The target was a DUF4242 domain-containing protein from a Myxococcales bacterium, possibly just one domain of it.

Target sequence: MVVFEVYLTPGANPEELFTRETLEETRAKVMTLEEAERSGLSGFKPTEHPGELRLVMCDDREARFVHMRLEGSGIVSSFRGHEVDAELR

Starting nanobody, numbered sequentially like the target: QVQLVETGGGLVQAGGSLRLSCVASGGTSNIYSMGWFRQAPGKERDFVAGIFIRTGSTYYQDSVKGRFTISRDNAKNTVYLQMNSLKPEDTAVYYCKAAHLDRSEGGLFILVWGRGTLVTVSS

A model of the two together, with the target as the first chain:
């Protein structure tokens, strides 16, 4: 499993991060920090960046696809995740 | 910090061509990828084309494949979008986007947008 730390632009609607189709195809789960902690995930440091934090969890096989969606999102200001270009070349 | 400036927009007849340019300046040594998005009036900003800076690999939205070509000039920190066979539905403000990779932050991707350049395709 891979977890992305995603920082949304101010005023963004988190439901716009992924389409329903994308969530169904990837089985990706979008969580607040509180939801992730209740699920037993830990080690996040959300206070270093402005904007709302969401955690995006997916299978390793979906990580490249999720990375590309995050990179192309108009409501994402920054994120931590896979380096798909370095991995492919 | 990275700054992006788009140029090359304008008015063109259907079937015509335009070439957009995006010049990146400021801390450009860690740019991971660059790309183009567009926003038509009353619509959301949509992906058009992207390029990975290190490898030069390109990727496109299906509706523009075969008509649009993204390319780069590393010496000038410039990315181009060559738009051929333009259609009225290509009318939009075109935005340049860069993903800056800060490895000192454990691989933090920072997204930066340009101000946009208007492309109008008349029938």
């Amino acid at each position: 499993m891979v977890v992305f730390e995603v920082y949304l632009t101010p005023g963004a609607n988190p439901e716009e991060l992924f389409t329903r189709e994308t969530l169904e195809e990837t089985r990706a789960k979008v969580m607040t920090l509180e939801e992730a902690e209740r699920s037993g995930l830990s080690g996040f440091k959300p206070t270093e960046h402005p904007g709302e934090l969401r955690l995006v969890m997916c299978d390793d096989r979906e990580a490249r696809f999720v990375h590309m969606r995050l990179e192309g999102s108009g409501i994402v200001s920054s994120f931590r995740g896979h380096e798909v270009d370095a991995e492919l070349r | 910090q990275v700054q992006l400036v788009e140029t090359g927009g304008g008015l063109v007849q259907a079937g015509g061509s335009l070439r957009l340019s995006c010049v990146a300046s400021g801390g450009t040594s860690n740019i991971y990828s660059m790309g183009w998005f567009r926003q038509a009036p009353g619509k959301e900003r949509d992906f058009v084309a992207g390029i990975f800076i290190r490898t030069g690999s390109t990727y496109y939205q299906d509706s523009v494949k075969g008509r649009f070509t993204i390319s780069r000039d590393n010496a000038k920190n410039t990315v181009y979008l060559q738009m051929n066979s333009l259609k009225p539905e290509d009318t939009a403000v075109y935005y340049c986007k860069a993903a800056h990779l800060d490895r000192s932050e454990g691989g933090l991707f920072i997204l930066v947008w340009g101000r946009g350049t208007l492309v109008t395709v008349s029938s």

All structures and outcomes here came from computation, and none was measured in an experiment.

## Trial 1: Tyr32, Arg54 and Leu108

With Tyr32Trp, Arg54Leu and Leu108Tyr, the nanobody underperformed the starting design in silico by a wide margin. Its Tyr32, in CDR1, had rested against the target's Glu71 and Val84, while Leu108, in CDR3, lay across target residues Ser78 to Arg80. Arg54 had only grazed the target. The larger rings may have crowded the interface, but the variant could not be placed reliably enough to tell.

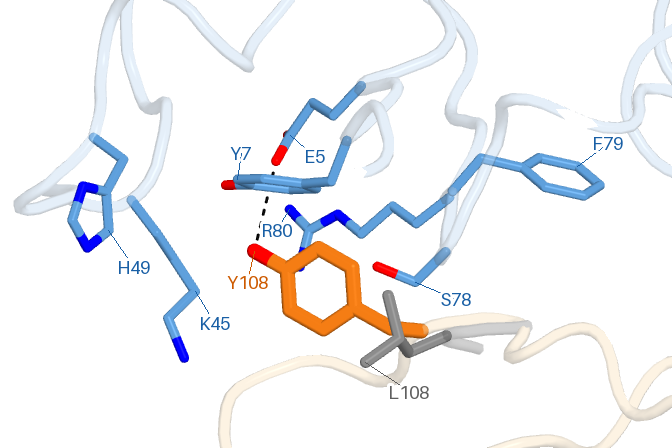
Leu108Tyr near the target's Ser78, Phe79 and Arg80, with the old side chain in gray, the new one in orange and target residues in blue. Throughout, dashed lines are the polar contacts of just the one model drawn; a bond that most other predictions lack is treated as absent in the text.

## Trial 2: Ser33, Tyr59 and Leu101

Ser33Gly, Tyr59Trp and Leu101Ala were together predicted to bind far more weakly, with no dependable model of the complex. Ser33 had hydrogen-bonded to the target's Glu71, and Tyr59, in CDR2, had leaned on Met68 of the same helix. Leu101 was peripheral. Glycine has no hydroxyl to offer a carboxylate, which may have been part of the cost.

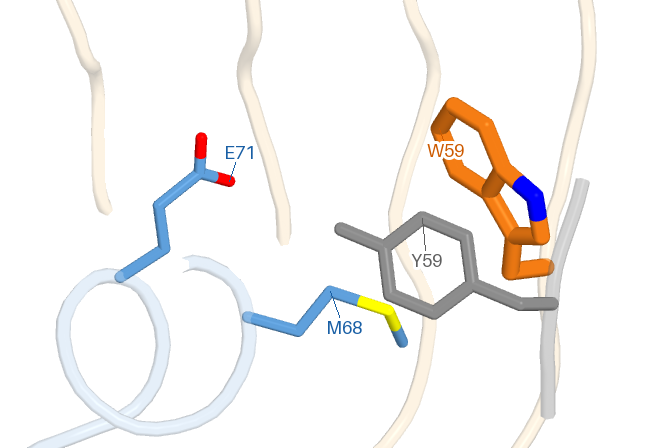
Tyr59Trp beside the target's Met68 and Glu71.

## Trial 3: Glu105, Phe109 and Leu111

Glu105Arg, Phe109Tyr and Leu111Met, all in CDR3, greatly outperformed the starting design in silico. Glu105 had formed a salt bridge with the target's Arg80 but sat close to the like-charged Glu48. Arginine turned that repulsion into a salt bridge with Glu48 and kept the backbone hydrogen bond to Arg80.

Tyr109 stayed against the target's His67 and Phe79, while the flexible Met111 traded contacts with Glu71 and Val76 for one with Phe79. Both preserved their backbone pairing with the target's strand, at Phe79 and Ser77 respectively. Better charge matching and a closer fit around Phe79 could each have helped. This became the working design.

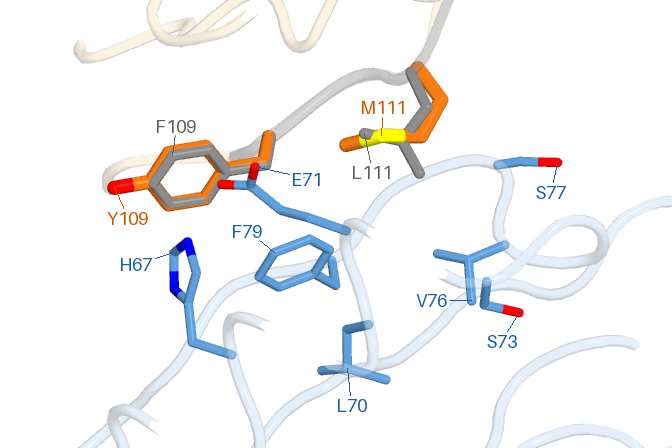
Phe109Tyr and Leu111Met with the target's His67, Glu71, Val76, Ser77 and Phe79.

## Trial 4: Tyr59, Gly107 and Tyr109

Predicted binding was much weaker after Tyr59Pro, Gly107Leu and Tyr109Phe. Proline gave up Tyr59's contact with the target's Met68 and the hydrogen bond it now made to Glu71, and Arg105 lost its salt bridge. Leu107 gained a backbone bond to the target's Gly81 and touched Glu83, while Phe109 held on to His67 and Phe79. The new contacts evidently did not offset the costs, which may have included backbone strain from proline.

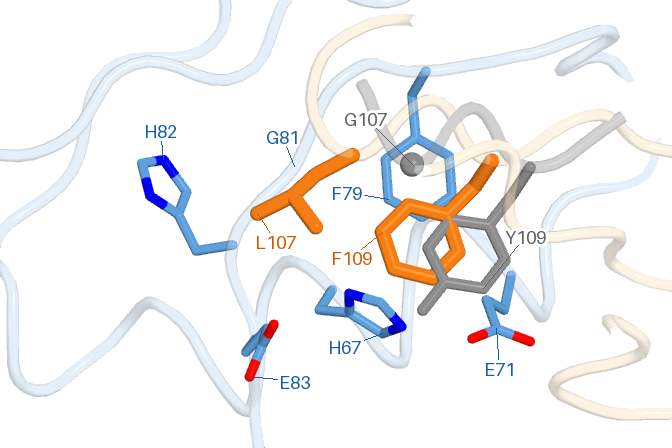
Tyr109Phe and Gly107Leu near the target's His67, Phe79, Gly81 and Glu83.

## Trial 5: Tyr32 and Tyr59

Tyr32Ala with Tyr59Phe performed about the same as the working design in silico. Ala32 scarcely reached the target's Glu71, and Phe59 made no lasting contact, but the nanobody's Ala99 and Tyr109 now pressed against Glu71. Neither replaced tyrosine seemed essential, perhaps because other residues compensated. The changes were not kept.

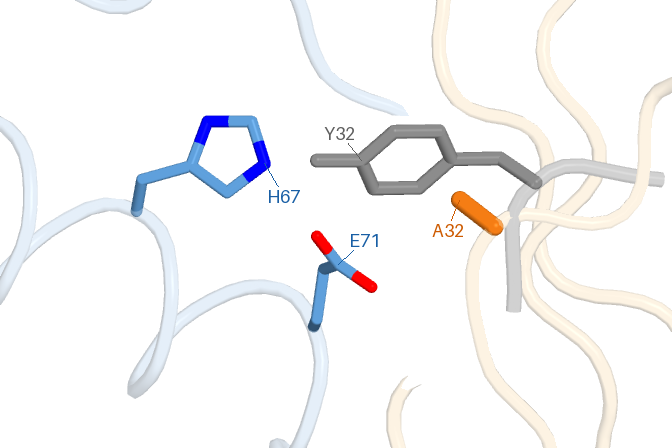
Tyr32Ala near the target's His67 and Glu71.

## Trial 6: Phe52, Tyr59 and Gly106

The combination of Phe52Val, Tyr59Phe and Gly106Pro underperformed heavily in silico. Both CDR2 positions lost hold of the target's Met68, although Pro106 gained a backbone hydrogen bond to Arg80. Since Tyr59Phe had just been tolerated, likelier causes were the short valine leaving the greasy methionine uncovered, or proline stiffening CDR3.

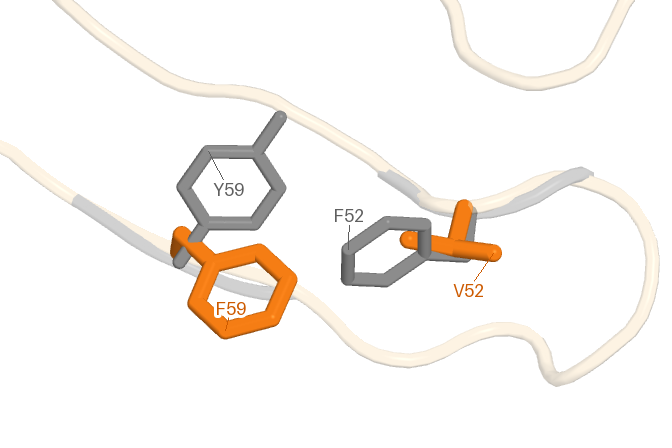
Tyr59Phe and Phe52Val, with the old binder laid onto the new pose and no target residue close enough to draw.

## Trial 7: Tyr109 and Met111

Tyr109Phe and Met111Leu restored two original residues, and the variant was predicted to bind far more weakly. Both positions had gripped the target's Phe79, and now no trustworthy complex emerged. Only Arg105 remained from trial 3, so the charge reversal was not sufficient alone. Tyr109, Met111 or both apparently contributed to the earlier gain.

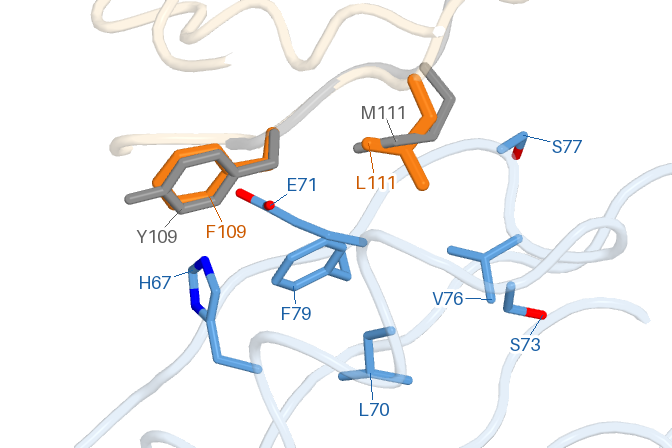
Met111Leu and Tyr109Phe with the target's His67, Val76, Ser77 and Phe79.

## Trial 8: Tyr32 and Ala99

With Tyr32Asn and Ala99Ser, the nanobody was predicted to bind much more tightly. Tyr32 had simply rested on the target's Glu71, and Ala99 had hardly reached it. Both replacements hydrogen-bonded to it, joining Ser33. A carboxylate enclosed in an interface loses contact with water, and these small polar side chains plausibly made up for that. The gain came even though Arg105 lost its salt bridge to the target's Glu48. Both changes entered the working design.

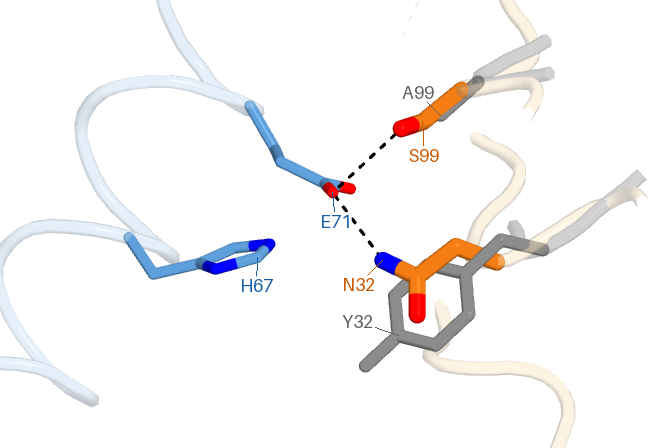
Tyr32Asn and Ala99Ser by the target's Glu71 and His67.

## Trial 9: Thr55, Gly107 and Tyr109

Thr55Val, Gly107Val and Tyr109Ile left the nanobody greatly underperforming the working design in silico. Position 55 stayed clear of the target and position 107 remained marginal. Ile109 kept its backbone bond and side-chain contact with the target's Phe79 but no longer reached His67. Losing the broad ring was one plausible cause, and restricting the CDR3 backbone with valine was another.

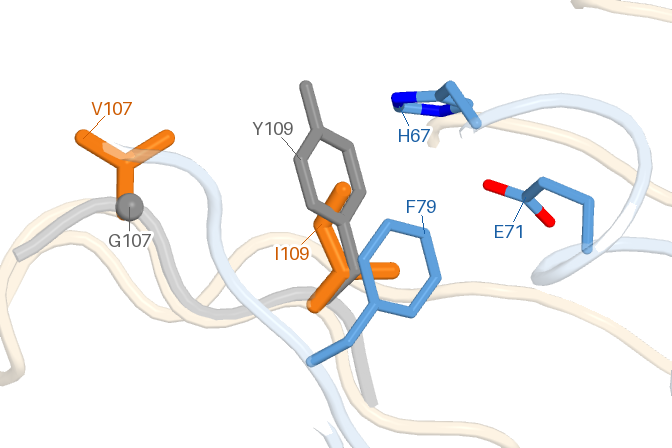
Tyr109Ile and Gly107Val near the target's His67, Glu71 and Phe79.

## Trial 10: Ser33, Tyr59 and Tyr109

Ser33Arg, Tyr59Arg and Tyr109His were predicted to weaken binding. His109 kept the tyrosine's contacts and added a hydrogen bond to the target's His67, but neither arginine found a stable partner. The nanobody shifted, losing the bonds from positions 32 and 33 to Glu71 and the contact from 59 to Met68, while its framework Glu44 met the target's Thr19. Arginine's charge should suit a glutamate, but it was probably too long for Ser33's place.

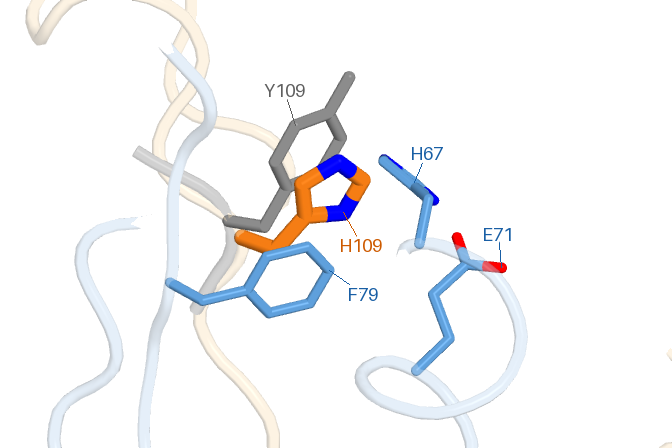
Tyr109His beside the target's His67, Glu71 and Phe79.

## Trial 11: Ser33, Thr55 and Ser99

A large drop in predicted binding followed Ser33Ala, Thr55Ile and Ser99Asn, and the nanobody's placement became uncertain. Thr55 had been out of contact, whereas both serines had hydrogen-bonded to the target's Glu71. Alanine cannot make that side-chain bond, and the bulkier asparagine may not have fitted where serine did.

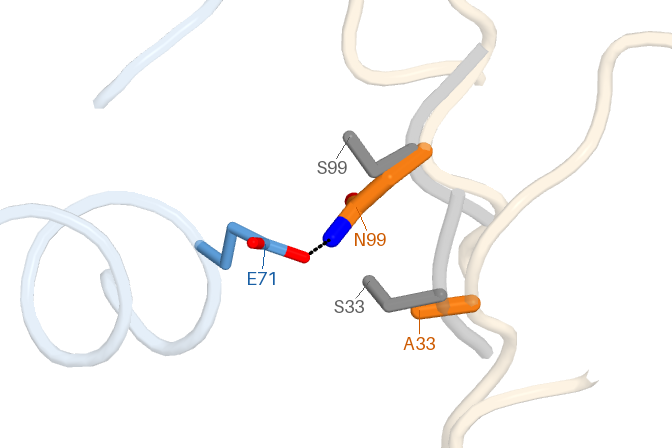
Ser99Asn and Ser33Ala around the target's Glu71.

## Trial 12: Asn32, Phe52 and Met111

The variant carrying Asn32Arg, Phe52Leu and Met111Phe underperformed in silico. Arg32 lost asparagine's hydrogen bond to the target's Glu71, while Leu52 still covered Met68. Phe111 retained methionine's contacts and also reached the target's Leu70 and Glu71. That wider footprint brought no net benefit, possibly because a nonpolar ring had moved up against the glutamate just as a polar partner left.

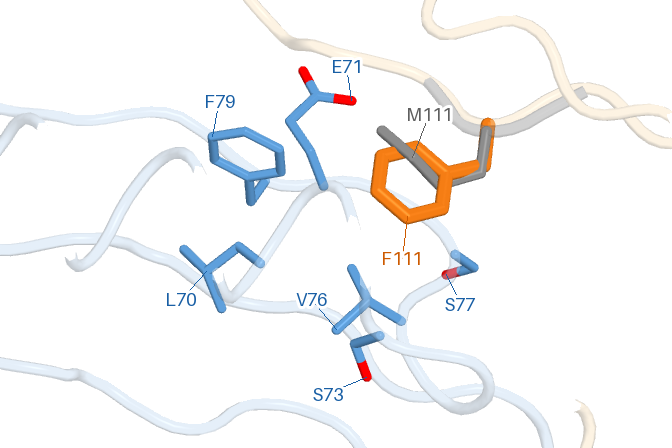
Met111Phe among the target's Leu70, Glu71, Val76, Ser77 and Phe79.

## Trial 13: Tyr59 and Tyr109

Tyr59His with Tyr109Phe was predicted to bind more weakly. His59 still touched the target's Met68, and Phe109 still lay against His67 and Phe79 with its backbone bond intact, so the contacts did not explain the loss. This was, however, another setback involving removal of the Tyr109 hydroxyl, as in trials 4 and 7.

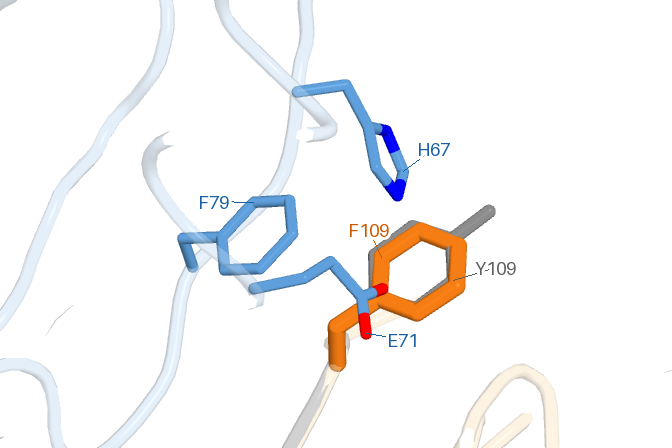
Tyr109Phe next to the target's His67, Glu71 and Phe79.

## Trial 14: Asn32, Tyr59 and Ile110

Predicted binding was essentially unchanged by Asn32His, Tyr59Phe and Ile110Gln. His32 only brushed the target's Glu71, Phe59 drifted off Met68, and Gln110, like isoleucine, merely skimmed Ser77 and Ser78. Asn32's hydrogen bond therefore looked dispensable, at least with Ser33 and Ser99 present. The working design stayed as it was.

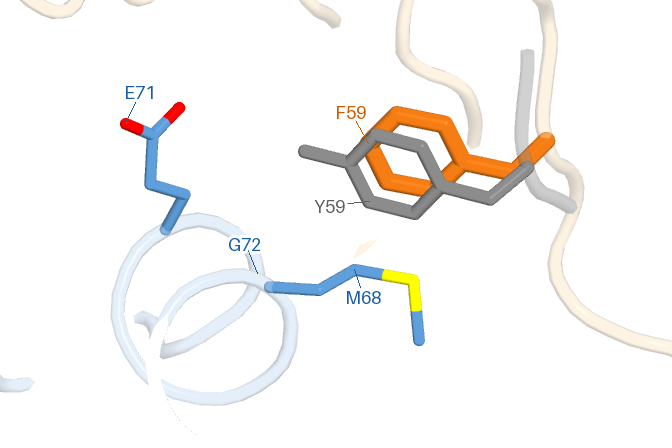
Tyr59Phe near the target's Met68, Glu71 and Gly72.

## Trial 15: Ser33, Tyr109 and Ile110

Together, Ser33Gln, Tyr109Val and Ile110Gly underperformed severely in silico and gave no credible bound arrangement. They replaced the short hydrogen-bonding partner of the target's Glu71 and removed the ring lying on His67 and Phe79. Although Ile110 had little contact itself, glycine there may have loosened the CDR3 segment that paired with the target's strand.

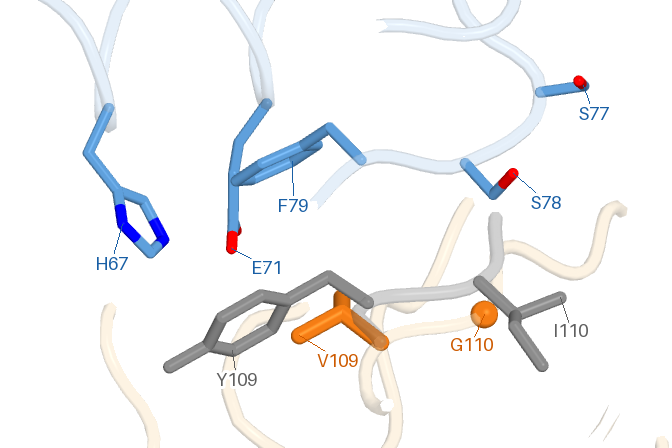
Tyr109Val and Ile110Gly laid onto the earlier design's pose, with the target's His67, Ser77, Ser78 and Phe79.

## Trial 16: Tyr59, Lys97 and Ile110

Tyr59Ser, Lys97Thr and Ile110Leu produced a nanobody predicted to bind far more weakly, whose position on the target was unresolved. Lys97 had hydrogen-bonded to the backbone of the target's Glu71, and threonine was probably too short to do so. Serine also removed the ring beside Met68, while the change at peripheral position 110 was conservative.

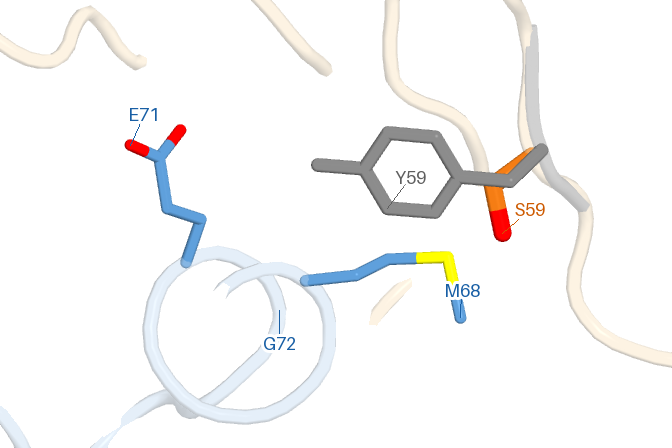
Tyr59Ser laid onto the earlier design's pose, near the target's Met68, Glu71 and Gly72.

## Trial 17: Asn32, Tyr59 and Tyr109

With Asn32Lys, Tyr59Thr and Tyr109Arg, the design strongly underperformed in silico. The old residues had met the target's Glu71, Met68, and His67 and Phe79, respectively. Long, charged side chains may have been poor substitutes at 32 and 109, but without a reliable model the cause remained open.

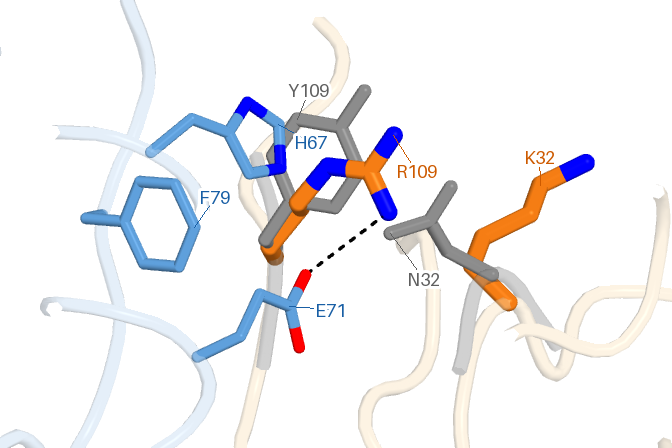
Tyr109Arg and Asn32Lys near the target's His67, Glu71 and Phe79.

## The best design and what the predictions favor

The working design from trial 8 was the best overall, carrying Tyr32Asn, Ala99Ser, Glu105Arg, Phe109Tyr and Leu111Met. It was predicted to bind far more tightly than the start, with a confidently modelled interface.

Final sequence: QVQLVETGGGLVQAGGSLRLSCVASGGTSNINSMGWFRQAPGKERDFVAGIFIRTGSTYYQDSVKGRFTISRDNAKNTVYLQMNSLKPEDTAVYYCKASHLDRSRGGLYIMVWGRGTLVTVSS

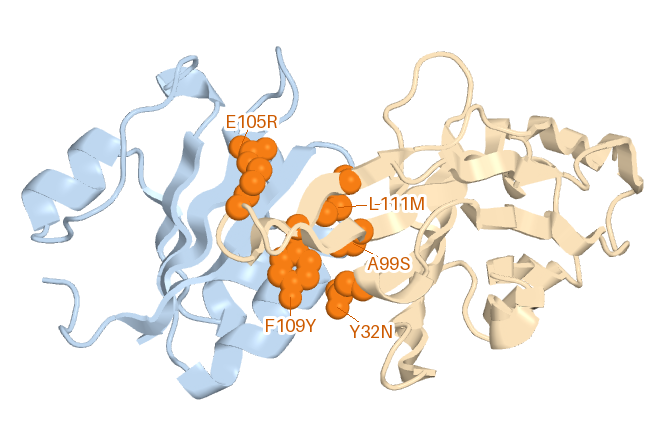
The whole final complex, with the target in pale blue, the binder in pale orange and side chains that differ from the start as orange spheres.

The predictions favored small hydrogen-bond donors around the target's Glu71: serines at binder positions 33 and 99, and asparagine at the more forgiving position 32. Lys97 bonded to that glutamate's backbone. Nearby, the nanobody's Phe52 and the more replaceable Tyr59 covered Met68, and its framework Phe37 and Phe47 lay against Gly72.

Along the target's Ser77 to Arg80 strand, the models favored backbone pairing from CDR3, with nonpolar Leu108, aromatic Tyr109 and flexible Met111 gathered around Phe79. Arg105 removed a like-charge pairing with the target's Glu48, although its salt bridge did not last.

The changes to avoid, on these predictions, were long positive side chains at binder positions 32 and 33, replacement of Ser33 or Tyr109, shortening of Phe52 or Lys97, and loss of the CDR3 glycines at 106 and 107. Each appeared only in variants that underperformed, though always alongside other changes, so their individual costs remained uncertain.